Reading substitutions in a minibinder for 3-oxoacyl-[acyl-carrier-protein] reductase

The target is 3-oxoacyl-[acyl-carrier-protein] reductase: MDLDFKDKVIIVTGGAQGIGKSISEEFARRKAKIVIFDVKEEVLAETQKELSSYSLVDSFLVDVTDFSQVEDTVKKVIDKHSRVDILVNNAGITKDNIILRLSEEEWDKVLAVNLKGAFNCTKAVIKFMLKQKEGVIINISSIIGLRGNIGQANYAASKAGLIAFTKSVAREVGSRNIRVNAVAPGFIMTKMTQDLPEKIKNKMLEDIALKRFGKPQEVAGVVLFLASSLASYVTGQVFVVDGGLV

The starting design is a 72-residue helical minibinder: MTDEEFYNYATKALRYIRQYGDKKDQKEAEKLHNFMLKTAYTGDKKLFKELKKKARKLAKKYGLDEEFFKRH

Predicted starting complex, target first:
């Protein structure tokens, strides 16, 4: 039996491409009402058109770092659908450099999108979920948030912070039947990883127990599980999806 | 390309090779990373020119040149 999300209202940030698009698509295929937040207008419109063949899909050009923009857009979602059942905080960026060369601007930008953006969206929806006495929040972290990486101090801090944020909010809102979990993907098949030289890819595969990169749909599958009633006793947890890499 | 753009590029290229290159090149990438740290804190332009030459040579061997990272 597949998971059934019929008529659930789901916000996916960064939902127009990559892992976010796969998450949006898998929910849409299960008849959820999807609301995509993203900043890339052309890609957003294309993804909305594509996914609308499966279910009702709305899209909004939203900078998650701007709380007023997020709050206003969530109000539009509530005006149209009367509720938000699931929030997926997937929006994220990287600005890599060694610590001595990492600028304040690069630090601030990554923390703002990856961490403050999740806070903004969570804060904007949480009052409605509290009133509903029902809700699910899923934060897309990374194995880099667990182990770090050379040249990614800002990204690692943002993804580690997202894990702690997950646990804190879960403890706070669990009494209102709101669950909050994180997913930490490992090496996932993207255009960049597909285009890596074969010698490099083969060495990366040596570290992965399953001996392949994960598919975006395999991350989405864990998100679907965590969003479903099958995970009704799961909150405050981090789910690593990395094929046994770490 | 600016010095900042080079440091961004070199950080990514050397990270891949340090982790996933063959054993000899992993050691070379580590040495170049340490050289990059020294160049960054001294600000020495002659050392920086040498770093760029060596880092680009190693990255090109692996197909992880500046053009690859501009595409991604």
């Amino acid at each position: 039996m597949d998971l059934d999300f019929k008529d659930k209202v789901i916000i996916v940030t960064g939902g127009a491409q990559g892992i976010g698009k796969s998450i949006s698509e898998e929910f849409a295929r299960r008849k959820a009402k999807i609301v995509i937040f993203d900043v890339k207008e052309e890609v957003l419109a294309e993804t909305q058109k594509e996914l609308s063949s499966y279910s009702l899909v709305d899209s909004f050009l939203v900078d998650v770092t701007d709380f007023s923009q997020v709050e206003d857009t969530v109000k539009k979602v509530i005006d149209k659908h009367s509720r938000v059942d699931i929030l997926v905080n997937n929006a994220g960026i990287t600005k890599d450099n060694i610590i001595l060369r990492l600028s304040e601007e690069e630090w601030d930008k990554v923390l703002a999108v990856n961490l403050k953006g999740a806070f903004n969206c969570t804060k904007a929806v949480i009052k409605f979920m509290l009133k509903q006495k029902e809700g699910v929040i899923i934060n897309i972290s990374s194995i880099i948030g667990l182990r770090g990486n050379i040249g990614q101090a800002n990204y690692a801090a943002s993804k580690a912070g997202l894990i702690a944020f997950t646990k804190s909010v879960a403890r706070e809102v669990g009494s209102r039947n709101i669950r909050v979990n994180a997913v930490a993907p490992g090496f996932i098949m993207t255009k960049m990883t597909q285009d890596l030289p074969e010698k490099i890819k083969n060495k990366m595969l040596e570290d992965i127990a399953l001996k392949r990169f994960g598919k975006p749909q395999e991350v989405a599958g864990v998100v679907l599980f965590l969003a479903s009633s099958l995970a009704s006793y799961v909150t405050g947890q981090v789910f690593v999806v990395d094929g046994g890499l770490v | 390309m600016t010095d900042e753009e080079f440091y961004n590029y070199a950080t990514k290229a050397l990270r891949y090779i340090r982790q996933y290159g063959d054993k000899k090149d992993q050691k070379e990438a580590e040495k170049l990373h340490n050289f990059m740290l020294k160049t960054a804190y001294t600000g020495d332009k002659k050392l920086f020119k040498e770093l760029k030459k060596k880092a680009r040579k190693l990255a090109k061997k692996y197909g992880l040149d500046e053009e690859f990272f501009k595409r991604h």

The site includes the target's D96 to R101, a loop around I150, and a largely helical stretch from F187 to D207 that mixes hydrophobic and charged side chains. The binder meets it mainly through its first helix and its C-terminal end. Every structure and effect described here is computed, and none is measured. Each design is built on the running best and compared with it, beginning with the starting design.

1. Does predicted binding go down after R15->I? Yes, it goes down. R15, in the binder's first helix, forms a salt bridge with the target's D96, hydrogen bonds to the backbone of I150 and lies against I150 and Q152. The variant cannot be placed reliably, plausibly because isoleucine offers neither the charge nor the hydrogen bond.

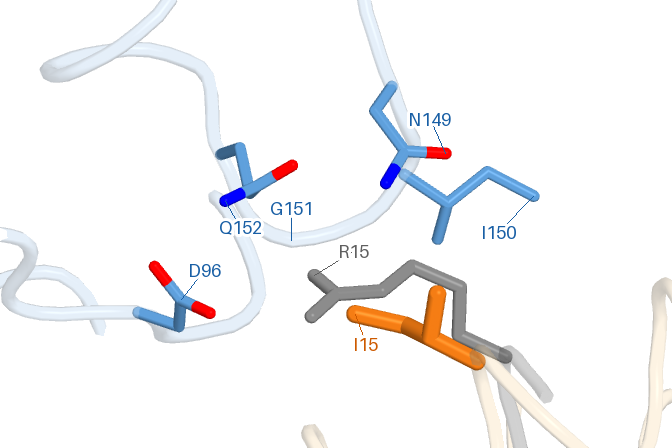
R15->I near the target's D96, I150 and Q152, with the old side chain gray, the new one orange and target residues blue. In every panel, a dashed line is a polar contact in that particular model; the text follows the consensus of the predictions, so the two can differ.

2. Is the interaction likely to be reinforced by Y7->F/F68->G? No, it is likely undermined severely. The binder's Y7 rests against the target's I98 and R101, while F68, in the fourth helix, covers M192, D195 and L196. No dependable complex emerges. Glycine removes a whole ring and can loosen a helix, but this design cannot separate the two substitutions.

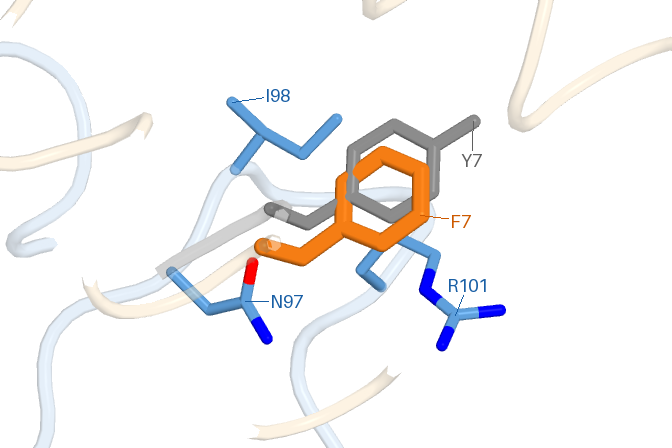
Y7->F beside the target's N97, I98 and R101.

3. What happens to binding with E4->D/Q19->K? It likely goes up, and this becomes the running best. In the first helix, the shorter D4 keeps the salt bridge to the target's R101. K19 trades glutamine's hydrogen bond to the target's N149 for a salt bridge with D207, despite the like charge of R147 nearby. The binder's Y16 also gains contact with I200, while its T11 loses N97. The new charge pair may help, though neither substitution is tested alone.

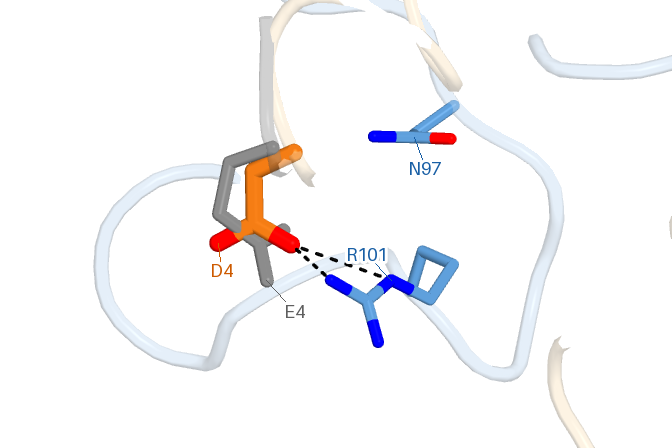
E4->D beside the target's N97 and R101.

4. Would Y20->Q disrupt binding? Yes, a large loss is predicted. The binder's Y20, at the end of the first helix, nestles among the target's F187, I200, K203 and M204. With glutamine the binder's position becomes uncertain, suggesting that a smaller, polar side chain cannot replace the ring on this mostly hydrophobic patch.

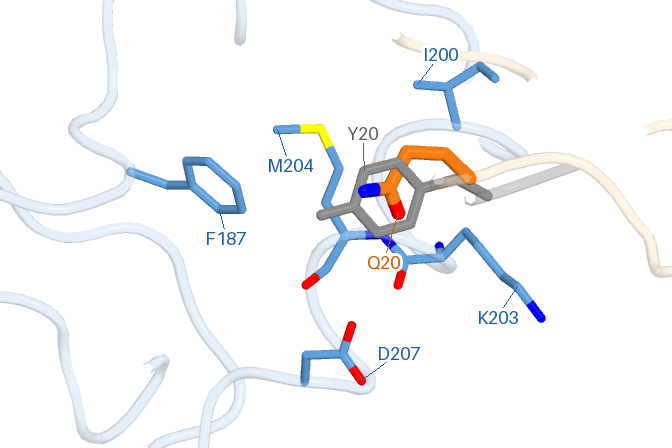
Y20->Q among the target's F187, I200, K203, M204 and D207.

5. How does N8->T/Y16->L rate as a change to binding? Neutral, most likely, so the running best stands. The binder's T8 keeps asparagine's hydrogen bond to the target's D96 backbone and adds one to N97. L16 only grazes L196, where tyrosine reached M192, L196, I200 and M204. The binder's K12 also settles against D96. Gains and losses may cancel, or both substitutions may matter little.

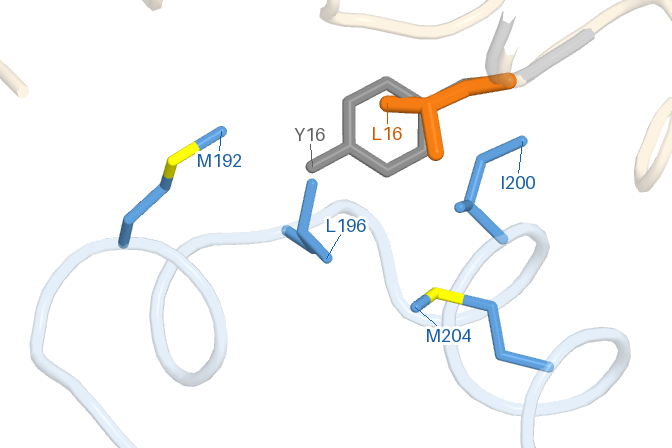
Y16->L facing the target's M192, L196, I200 and M204.

6. Would the binder bind better or worse after Y7->L/N8->V? Far worse, according to the prediction, which finds no trustworthy arrangement. Leucine removes the binder's ring from the target's I98 and R101, and valine has no polar group to take over the hydrogen bond to the D96 backbone. Either loss could be responsible.

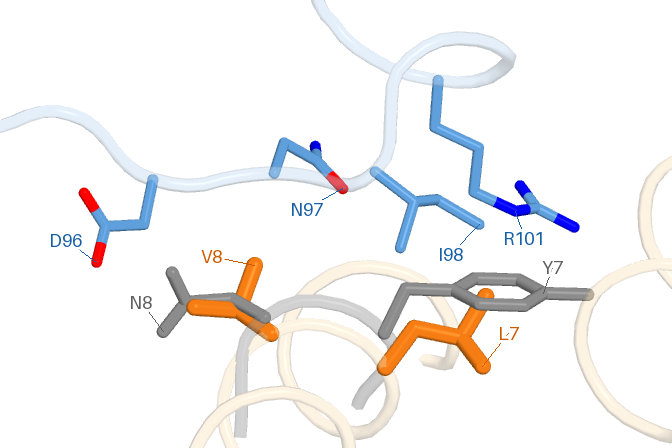
Y7->L/N8->V near the target's D96, N97, I98 and R101.

7. Does predicted binding drop after Y7->F/R15->H? Yes, it drops sharply, and the binder has no clear placement. Phenylalanine lacks the hydroxyl of the binder's Y7. Histidine is shorter than arginine and mostly uncharged, so it seems ill suited to linking the target's D96 with the I150 backbone. The share of each substitution is unresolved here.

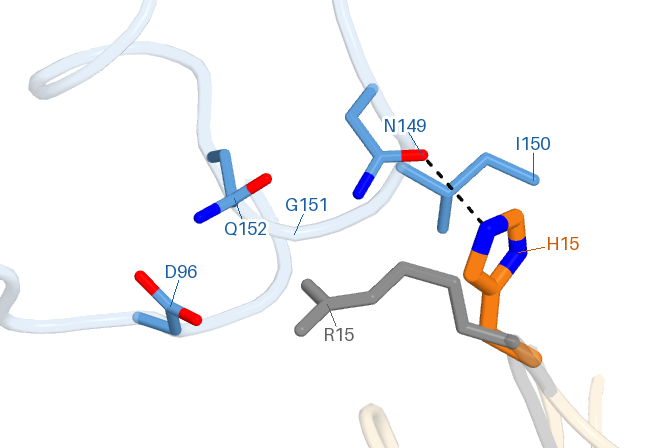
R15->H near the target's D96, N149, I150 and Q152.

8. Is the interaction likely to be strengthened by R15->K/R18->Y? No, it is likely much weakened. Both binder arginines lie against the target's I150, and the variant yields no reliable structure of the complex. Lysine keeps the charge at 15 but lacks arginine's broad, branched set of hydrogen bond donors. That may matter, as may the bulky ring at 18.

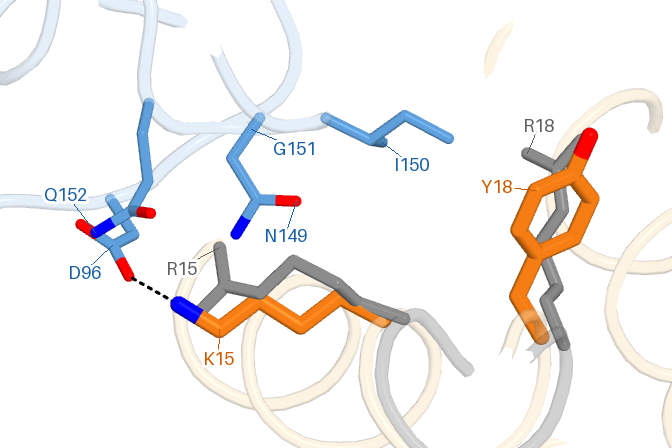
R15->K/R18->Y near the target's D96, I150 and Q152.

9. What happens to binding with Y7->F alone? It likely goes down, so tyrosine stays. The binder's F7 still meets the target's I98 and R101, and K12 gains contact with D96, so the contacts do not explain the decline. The hydroxyl appears to contribute somehow. Designs 2 and 7 fare worse still, which suggests that F68->G and R15->H add harm of their own.

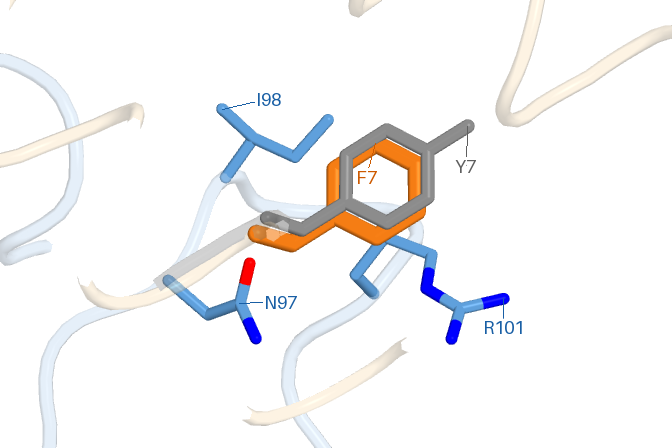
Y7->F beside the target's N97, I98 and R101.

10. Would Y20->N/A40->P disrupt binding? Yes, the modelled disruption is severe, leaving the binder's position in doubt. As in design 4, an amide replaces the ring that sits among the target's F187, I200, K203 and M204. Proline may also distort the binder's second helix, where A40 meets the target's L100 and R101. Either could account for the loss.

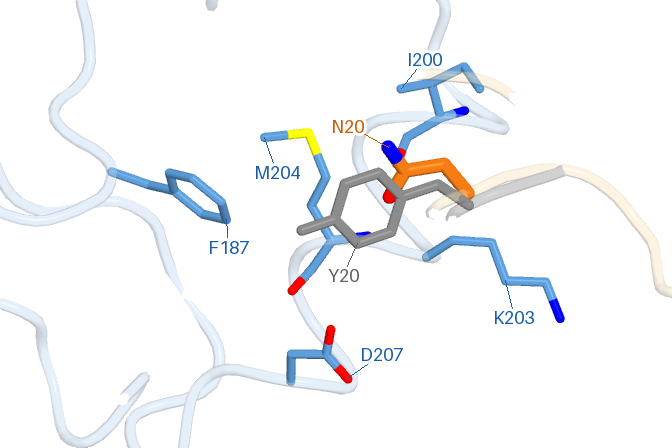
Y20->N near the target's F187, I200, K203 and M204, with the variant laid onto the earlier design's pose.

11. How does R15->K/Y62->R rate? Very harmful, most likely, with no credible fit to the target. The binder's Y62, in the third helix, lies against the target's K199 and I200, so arginine there could bring like charges together. Lysine at 15 is shared with design 8, hinting that charge alone cannot replace R15, although it is never tested by itself.

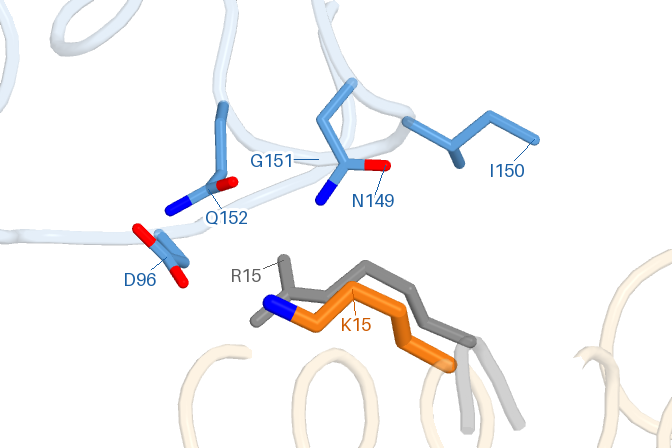
R15->K near the target's D96, N149, I150 and Q152.

12. Would the binder bind better or worse after T11->V? Better, the prediction says, and this becomes the running best. In the first helix, T11 touches the target's I98, whereas V11 meets N97, I98 and I150. Valine has nearly the same shape, with a methyl in place of the hydroxyl, which probably suits a spot between two isoleucines.

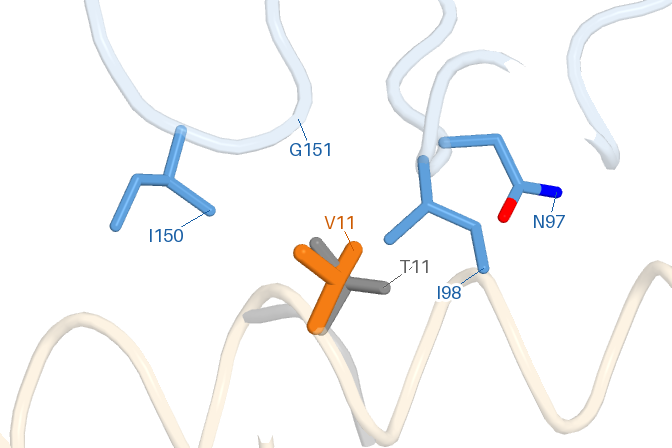
T11->V among the target's N97, I98, I150 and G151.

13. Does predicted binding fall after D22->E/Y62->S? No, it stays about level, and the running best is unchanged. E22, in the loop after the binder's first helix, preserves the salt bridge to the target's K199. S62 only brushes P197 and I200, where tyrosine rested on I200. The ring at 62 therefore seems dispensable.

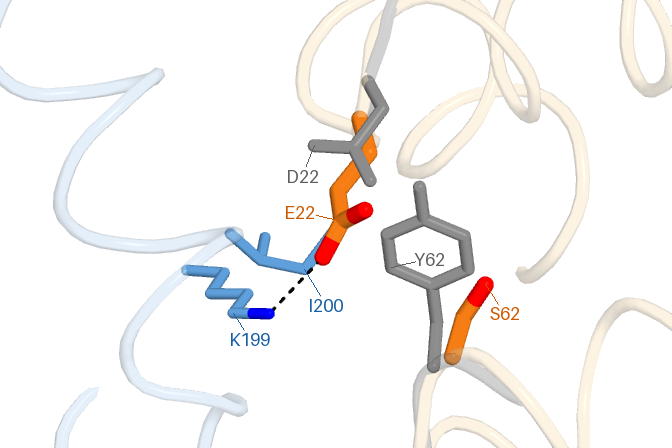
D22->E/Y62->S near the target's K199 and I200.

14. Is the interaction likely to be reinforced by N8->S/Y62->E? Yes, it likely is, and both substitutions join the running best. The binder's S8 keeps the hydrogen bond to the target's D96 backbone and adds a backbone hydrogen bond with N97. E62 makes only glancing contact with P197 and I200. Elsewhere, the binder's Y20 gains a hydrogen bond to D207, while its D22 loses the salt bridge to K199. The added hydrogen bonds may explain the gain, but neither substitution can take sole credit.

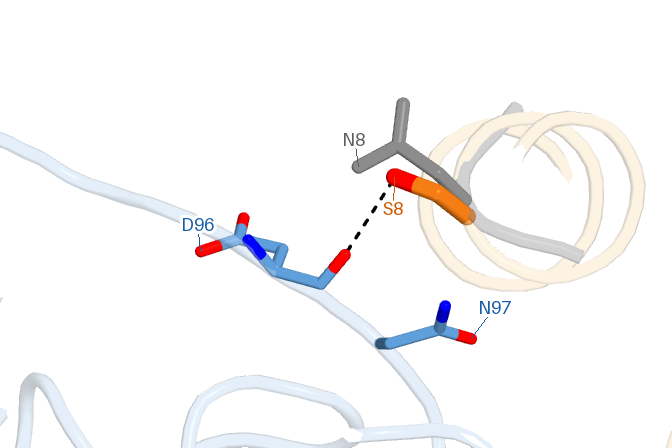
N8->S beside the target's D96 and N97.

15. What happens to binding with Y16->L/N34->Q? It likely stays put, and neither substitution is kept. The binder's Y16 covers the target's M192, L196 and M204, while leucine just reaches L196. Position 34, in the second helix, has no lasting target contact with either side chain. Together with design 5, this suggests that Y16 matters less than its contacts imply.

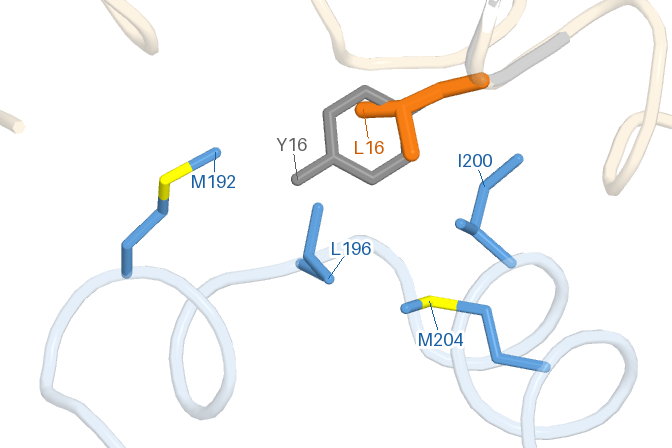
Y16->L facing the target's M192, L196, I200 and M204.

16. Would N34->Q alone disrupt binding? No, predicted binding looks undisturbed, and the running best stays. Neither amide engages the target steadily, and the binder's R18 loses its contact with the target's I150 at no evident cost. This makes it unlikely that N34->Q masks a penalty from Y16->L in design 15.

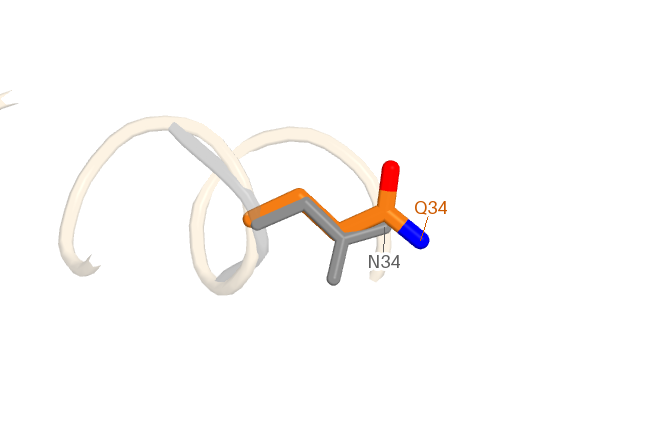
N34->Q, with no target residue close enough to be drawn.

The best design overall is design 14, which carries E4->D/N8->S/T11->V/Q19->K/Y62->E. Its modelled interface is confident, and it is predicted to bind far better than the starting design.

Its sequence is: MTDDEFYSYAVKALRYIRKYGDKKDQKEAEKLHNFMLKTAYTGDKKLFKELKKKARKLAKKEGLDEEFFKRH

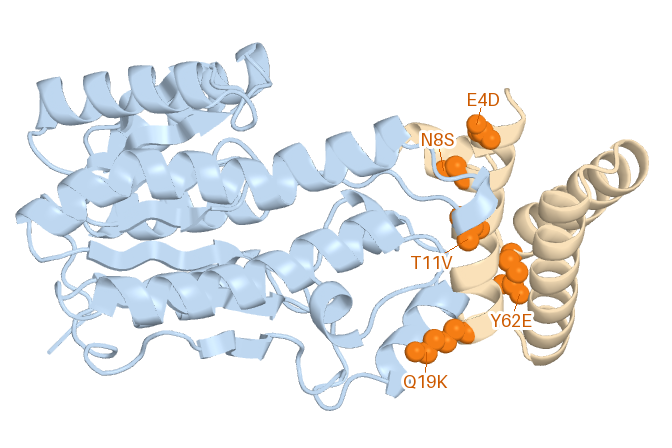
The whole final complex, with the target pale blue, the binder pale orange and the side chains that differ from the start as orange spheres.

For this target, the predictions favor an interface carried by the binder's first helix. They call for arginine at 15 to link the target's D96 and I150, tyrosine at 7 against I98 and R101, and tyrosine at 20 among F187, I200, K203 and M204. A small hydrophobic side chain, valine, suits position 11 between I98 and I150. With less certainty, since they come from paired substitutions, they favor an acid at 4 for R101, a small hydrogen bonding residue at 8 for the D96 backbone, lysine at 19 for D207, and keeping F68 against M192 and L196.

Binder positions 16, 22, 34 and 62 appear more forgiving, at least of leucine, glutamate, glutamine, and serine or glutamate respectively. The predictions argue against replacing R15, putting an amide at 20, or removing even the hydroxyl of Y7. Valine at 8, tyrosine at 18, proline at 40, arginine at 62 and glycine at 68 appear only in pairs with large predicted losses, so they call for caution although their separate effects are uncertain.